Target, a rhodanese-like domain-containing protein: MGQTISQTDFEALMTIKKINIIDVREEHEYHLGHIPNVLNIPLSRLSTSLDQFKQDETYYLVCQSGGRSQMACMMLAQLGINAINVQGGMMEWRGPIE

Starting antibody Fv, numbered sequentially along VH and VL: VH: QVQLVESGPEMRKPGESLKISCKTSGYSLTSFAMAWVRQLPGKGLQWMGIILARISEIRYHPSVQGHVTMSTDSSLTTAYLQWSSLKASDTGIYYCARGFDSSSPEDALESWGQGTLVTVSS VL: DIQLTQSPDSLAVSLGERATINCKSSQSLLGISSKLYNLAWYQHKSGQPPKLLFFWAKFRYSGVSDRFSGSGSGTDFTLTIDNLQAEDVALYYCQHLSDETSNFGQGTKLEIK

Co-folded model of the target and the binder:
Amino acid sequence: MGQTISQTDFEALMTIKKINIIDVREEHEYHLGHIPNVLNIPLSRLSTSLDQFKQDETYYLVCQSGGRSQMACMMLAQLGINAINVQGGMMEWRGPIE
Amino acid sequence: QVQLVESGPEMRKPGESLKISCKTSGYSLTSFAMAWVRQLPGKGLQWMGIILARISEIRYHPSVQGHVTMSTDSSLTTAYLQWSSLKASDTGIYYCARGFDSSSPEDALESWGQGTLVTVSS
Amino acid sequence: DIQLTQSPDSLAVSLGERATINCKSSQSLLGISSKLYNLAWYQHKSGQPPKLLFFWAKFRYSGVSDRFSGSGSGTDFTLTIDNLQAEDVALYYCQHLSDETSNFGQGTKLEIK
């Protein structure tokens, strides 16, 4: 359900414009390695962090394998927030890591 | 596309052993938590336990602890449920079902196998 | 161990009308950190595997008709089916989801009146 983006298209999109990317993994996973300059809002705290989302913006959600970000996208969509799931998450990410 | 394909129907006598399987397609068992859920005759759905393959952990509902064994194959593409000694009361339909993510046992069960009918009678 | 009690055990509702199914837990299902309720709803039709309807009590799973809604908080949860269709005849289950066990309610049978 919901909109998804492939790793290839996601990486290409990042090179042509600035997009809102949210890592929904837990803090310890994020700190072990994440996409540079990406905000971390763990799924476990997402529902209490909704004030950080604007309904006229699009957000790209990343987790480890794509499952947590899929749940997050379904929740956000039903709350009127435009969210796109990055397929395969960090497991398939081949770009820079900090 | 993720599919869960269970092994076919089984007929056994009390005291016999049995191992049924649930094969994933397209994904490793390290990508999701995998639960076994059964439906005994005249009863509703009963959660039996969950395999958290990513952290090598298996949790059983107390009502089946010691009676069944859950496991996976070495390639982490197949989950198993097995009995060393079946009882007539084990007759029922056994489903495998997976969550959204292997990092949480608290996930709703997104995808389900077709069910394996196990019949145990003399 | 958390127990779920559904009510009613069965109900019959006329086509086009509203069906209401309740699920009550023996203790709060609120996730301490997430502030989401760890409760799911499933539809189980004869001859088919169960189908996920809702997660976190009120969030609809992909492909589930908007005639279905999930609500509730604390220990009391409701599945509502508006404009009932013949295809909605099924058993319905709630499930709590936890770090230990994830038990189902006893089920509710929905029939056309």

All structures and binding effects described here are computed, not measured.

Are VH Glu110 to Asp, VL Ser34 to Lys and VL Arg60 to Lys together positive, negative or null for affinity? Glu110 hydrogen-bonds to target Gln70, Ser34 to target Ser44 and Ser47, and Arg60's backbone to target Gln78.

Result: Negative, by prediction, so the starting design remains the incumbent, the best so far. Lys60 keeps the backbone bond, but Asp110 and Lys34 lose steady contact. Asp may be too short to reach Gln70.

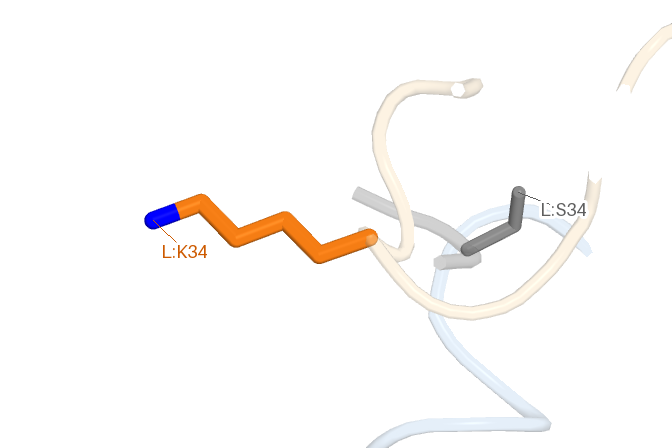
VL Ser34 to Lys, old side chain gray (overlaid on the new pose) and new orange, with no target residue, otherwise blue, near enough to draw. Throughout, dashed lines are the polar contacts of just the one model drawn; the description keeps to bonds found in a majority of the models.

Tighter or looser binding after VH Ser31 to Lys, VH Ser103 to Glu and VL Lys35 to Gly? Ser31 grazes target Ser65, Ser103 has no steady partner, and Lys35 rests against target Thr48.

Result: Neither, really, as modelled, and the incumbent stays. Lys31 gains contacts, including a salt bridge to target Glu92, but Glu103 sits near the like-charged target Glu29 and Gly35 gives up the packing. These effects may cancel.

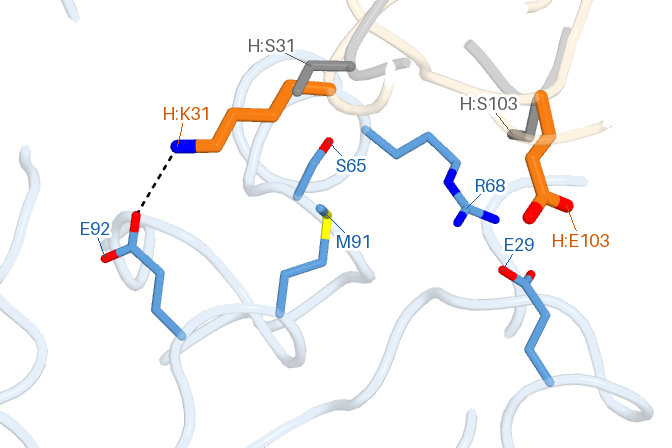
VH Ser31 to Lys and Ser103 to Glu, with target Glu29, Ser65, Arg68, Met91 and Glu92.

Does VH Ser103 to Ile alone make a better, worse or equivalent binder? This CDR-H3 serine has no lasting target contact.

Result: A better binder, by prediction, and the new incumbent. Ile103 makes no steady contact either, but VH Phe32 now meets target Ser65 and VH Arg54 meets target Gln64. The benefit may be indirect, through the way the loops settle.

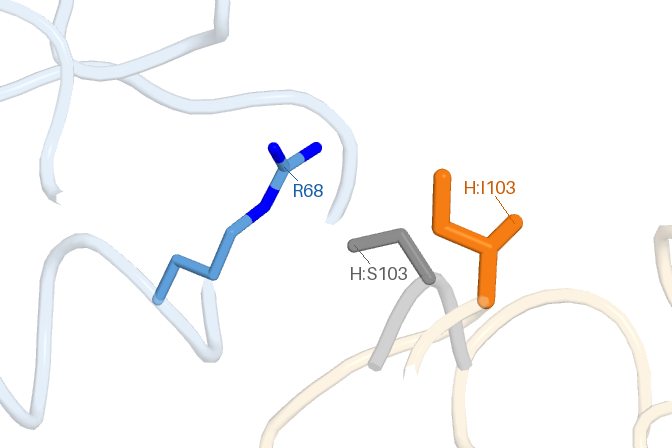
VH Ser103 to Ile, with target Arg68.

How does VL Arg60 to Asp stack up against the incumbent? This CDR-L2 arginine bonds to target Gln78 through its backbone.

Result: Far behind it in predicted binding, and discarded. Asp60 keeps the bond and even packs against Gln78, so the contacts do not explain the drop. The charge reversal may be responsible.

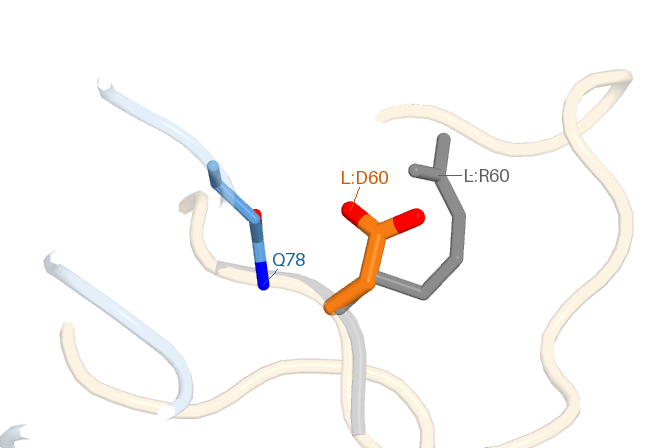
VL Arg60 to Asp, with target Gln78.

Are VH Asp107 to Leu, VL Ser33 to Gln and VL Ser34 to Gln positive, negative or null for affinity? Asp107 brushes target Met71, both serines hydrogen-bond to target Ser44, and Ser34 also bonds to target Ser47.

Result: Negative, the prediction says, and none is kept. Leu107 packs against Met71, but Gln33 loses its hydrogen bond, and Gln34 keeps its backbone bonds without the close packing. Longer side chains may fit this stretch of CDR-L1 poorly.

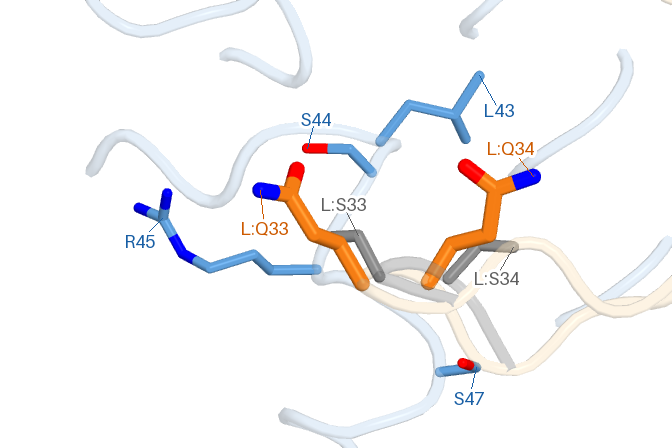
VL Ser33 to Gln and Ser34 to Gln, with target Leu43, Ser44, Arg45 and Ser47.

Tighter or looser after VH Glu110 to Gln, VL Ser33 to Trp and VL Ser34 to Leu? Glu110 bonds to target Gln70, while the serines between them hold target Ser44 and Ser47.

Result: Much looser, as computed, so the incumbent stands. All three positions lose their hydrogen bonds. Leu34 finds target Leu43, but that hydrophobic contact apparently cannot repay the polar losses.

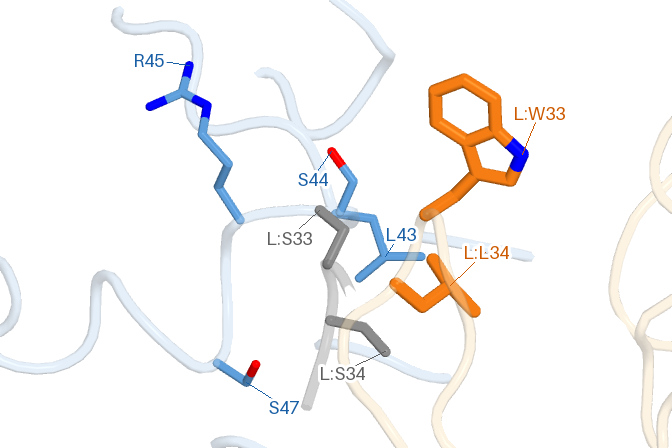
VL Ser33 to Trp and Ser34 to Leu, with target Leu43, Ser44, Arg45 and Ser47.

Is the binder better, worse or equivalent with VH Arg54 to His? This CDR-H2 arginine lies against target Gln64.

Result: A far worse binder, by prediction, and not retained. His54 has no steady contact, and VH Ser31 and Phe32 both let go of target Ser65. Histidine may lack the reach to anchor this edge of the interface.

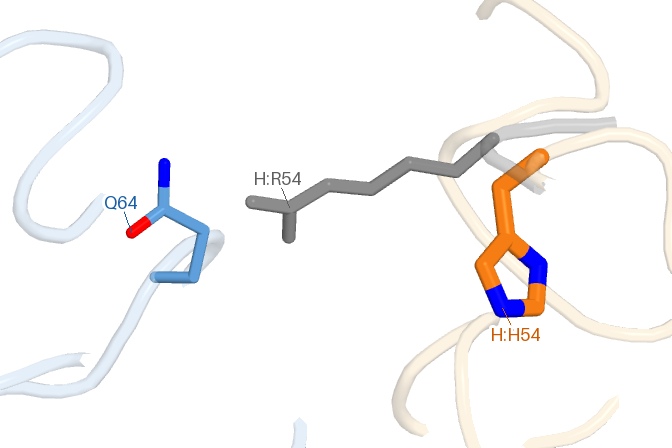
VH Arg54 to His, with target Gln64.

How does VL Ser62 to Tyr compare with the incumbent? The serine only skims target Met1, Gly2 and Met74.

Result: Behind it in modelled binding, so serine stays. Tyr62 packs against Met1, but VH contacts with target Gln64 and Ser65 disappear. The bulky ring may shift the whole binder.

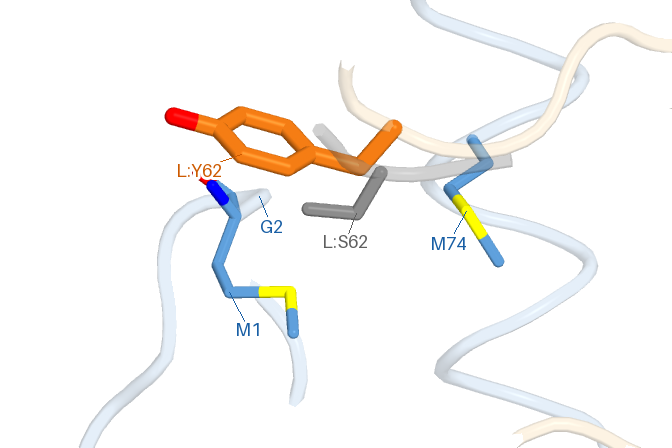
VL Ser62 to Tyr, with target Met1, Gly2 and Met74.

Is VH Arg54 to Tyr positive, negative or null for affinity? The arginine's partner is still target Gln64.

Result: Positive, by prediction, and this candidate becomes the incumbent. Tyr54 hydrogen-bonds to Gln64 and packs against both it and target Met91, while VH Ile103 settles onto target Arg68. The longer, hydroxyl-tipped ring plausibly spans a gap that histidine cannot.

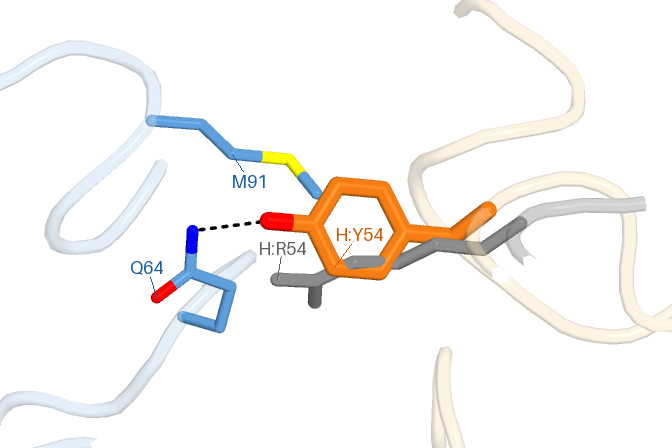
VH Arg54 to Tyr, with target Gln64 and Met91.

Tighter or looser after VH Ser102 to Ala, VH Ile103 to Glu and VL Leu36 to Met? Ser102 grazes target Gln64, Ser65, Arg68 and Met91; Ile103 rests on Arg68; Leu36 meets target Ser47 and Met75.

Result: Looser, as modelled, and the candidate is dropped. Met36 keeps leucine's partners and Ala102 stays marginal, while Glu103 leaves Arg68 and lies near target Glu29. Repulsion may contribute, as may the loss of VH Tyr54's hydrogen bond.

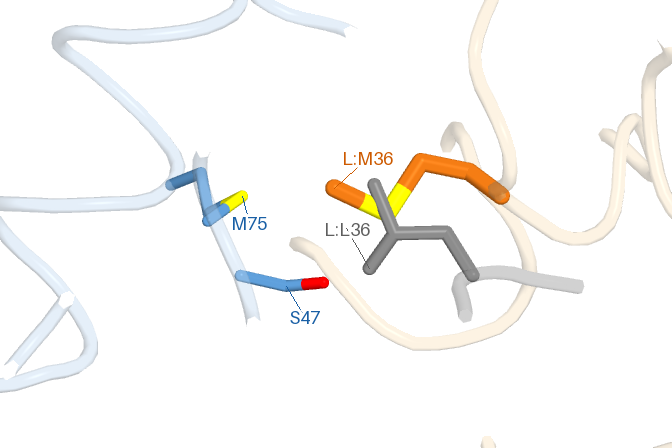
VL Leu36 to Met, with target Ser47 and Met75.

Do VH Arg98 to Lys, VH Phe100 to Leu and VL Ser33 to Phe give a better, worse or equivalent binder? Phe100 covers target Gly67, Gln70, Met71 and Met74 and shares a backbone bond with target Arg68. Arg98 has no steady partner, and Ser33 here only brushes target Ser44 and Thr48.

Result: A much worse binder is predicted, and none is adopted. Leu100 retains only Gly67 and Met71, while contacts at the other two positions change little. Losing the broad ring against this helix is the likeliest cause, though it is not tested alone.

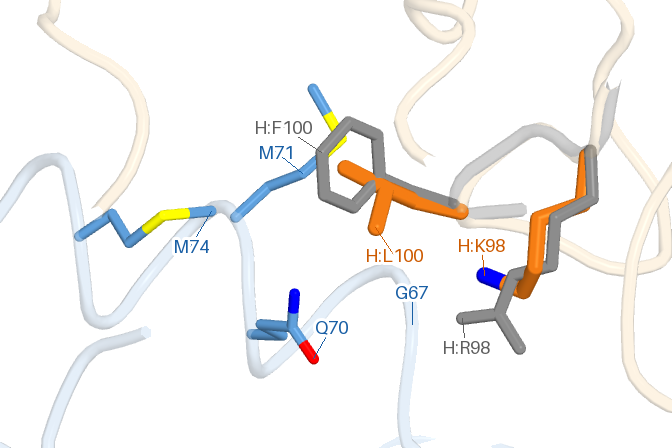
VH Phe100 to Leu and Arg98 to Lys, with target Gly67, Gln70, Met71 and Met74.

How does a candidate with VH Thr30 to Arg, VH Ser102 to Ile and VH Ala108 to Pro stack up? Thr30 skims target Met91, Ser102 lies loosely by target Gln64 and nearby residues, and Ala108 has no lasting contact.

Result: Ahead of the incumbent in predicted binding, so all three carry forward. Ile102 packs against Gln64 and Pro108 against target Met71, while Arg30 remains peripheral. The added nonpolar packing from CDR-H3 probably helps, but this candidate cannot apportion the credit.

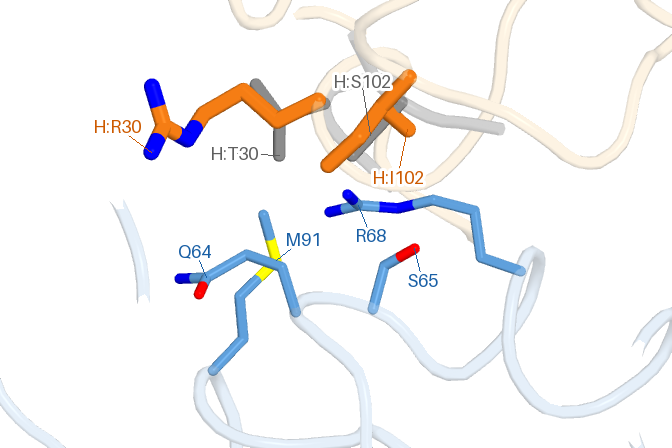
VH Ser102 to Ile and Thr30 to Arg, with target Gln64, Ser65, Arg68 and Met91.

Is VH Ile102 to Gly positive, negative or null for affinity? The isoleucine presses against target Gln64.

Result: Strongly negative, as computed, so isoleucine stays. Gly102 merely grazes target Ser65, and VH Tyr54 also loses its packing against Gln64. Side-chain bulk seems to matter here, and glycine may also slacken the loop.

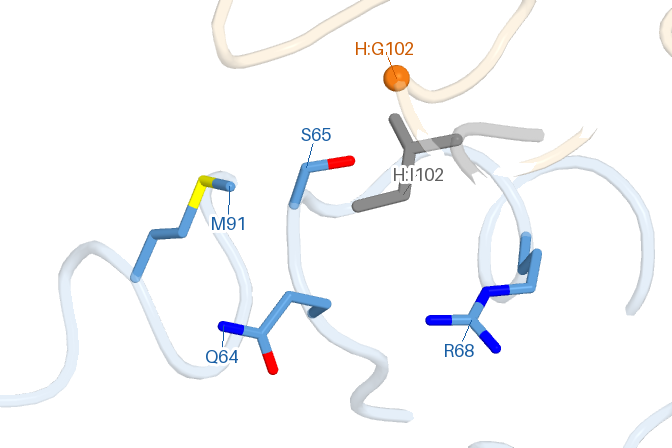
VH Ile102 to Gly, with target Gln64, Ser65, Arg68 and Met91.

Tighter or looser after VL Leu36 to Ile? This CDR-L1 leucine sits against target Ser47 and Met75.

Result: Far looser, by prediction, and leucine is kept. Ile36 holds Ser47 but loses Met75, and VL Ser33's bond to target Ser44 also goes. Although the two side chains are the same size, branching nearer the backbone seems to spoil the fit.

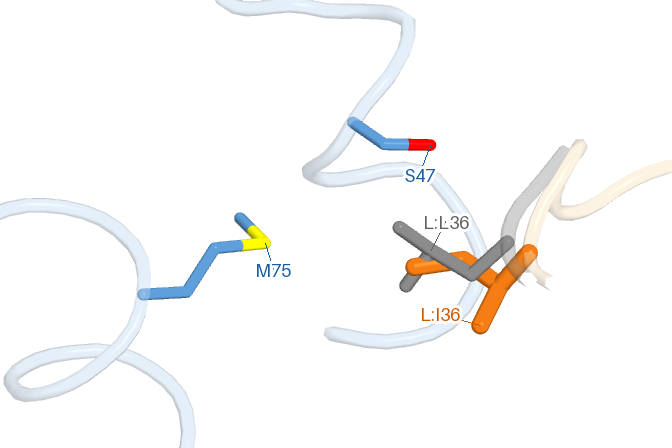
VL Leu36 to Ile, with target Ser47 and Met75.

Better, worse or equivalent with VH Ile103 to Val? The isoleucine leans on target Arg68.

Result: Equivalent in modelled binding, leaving the incumbent in place. Val103 only brushes Arg68 and target Glu29, which suggests that close packing from this position is dispensable.

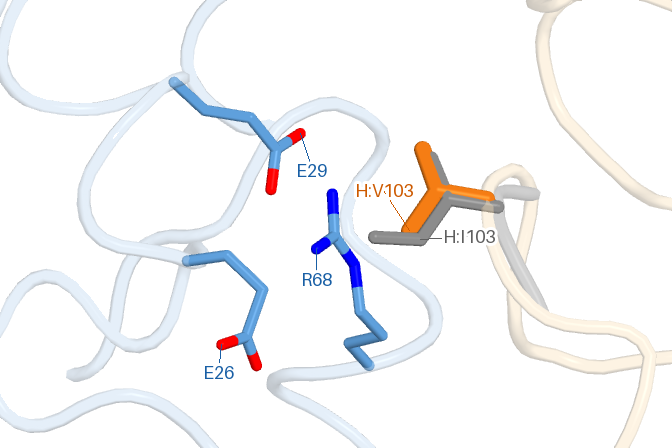
VH Ile103 to Val, with target Glu26, Glu29 and Arg68.

How do VH Ser31 to Lys, VL Lys35 to Gly and VL Thr101 to Ser fare against the incumbent? Ser31's backbone bonds to target Ser65, Lys35 rests on target Thr48, and Thr101 has no steady contact.

Result: Behind it in predicted binding, and set aside. Lys31 keeps the backbone bond and again forms a salt bridge to target Glu92, but Gly35 loses Thr48, VL Ser33 loses its hydrogen bond, and VH Ile103 moves from target Arg68 to Glu29. A weakened CDR-L1 may outweigh the new charge pair.

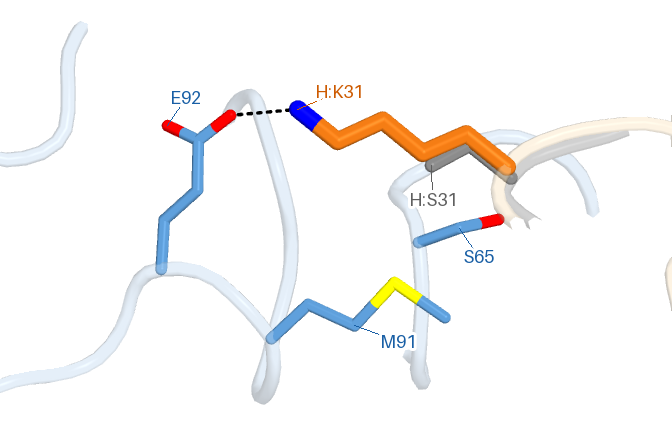
VH Ser31 to Lys, with target Ser65, Met91 and Glu92.

Which design is best overall? It carries five VH replacements: Thr30 to Arg, Arg54 to Tyr, Ser102 to Ile, Ser103 to Ile and Ala108 to Pro. It is predicted to bind far better than the start, with a confidently modelled interface.

Its sequence: VH: QVQLVESGPEMRKPGESLKISCKTSGYSLRSFAMAWVRQLPGKGLQWMGIILAYISEIRYHPSVQGHVTMSTDSSLTTAYLQWSSLKASDTGIYYCARGFDIISPEDPLESWGQGTLVTVSS VL: DIQLTQSPDSLAVSLGERATINCKSSQSLLGISSKLYNLAWYQHKSGQPPKLLFFWAKFRYSGVSDRFSGSGSGTDFTLTIDNLQAEDVALYYCQHLSDETSNFGQGTKLEIK

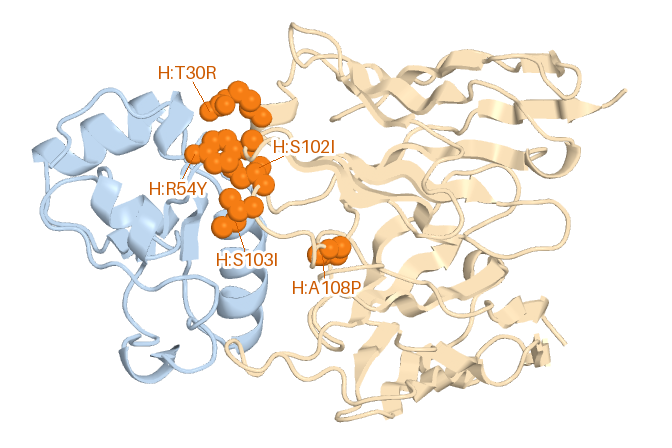
The final complex, target pale blue and binder pale orange, with side chains that differ from the start as orange spheres.

What does this target want from a binder? The predictions favor aromatic and aliphatic cover for the target helix bearing Met71, Met74 and Met75, supplied by VH Phe100 and Pro108 and by VL Leu36, Phe55, Trp56, Phe59 and Tyr61. Beside target Gln64 they favor tyrosine at VH 54 and a substantial nonpolar side chain at VH 102, with isoleucine or valine at VH 103.

The favored designs also preserve polar contacts: VH Asp101 pairs with target Arg68, VH Glu110 bonds to target Gln70, and the small VL Ser33 and Ser34 hold the loop around target Ser44.

The predictions argue against histidine at VH 54, glycine at VH 102, isoleucine at VL 36, aspartate at VL 60 and tyrosine at VL 62. Less certainly, because these replacements come only in combinations, they disfavor enlarging VL Ser33 and Ser34 or giving up VH Phe100 or Glu110.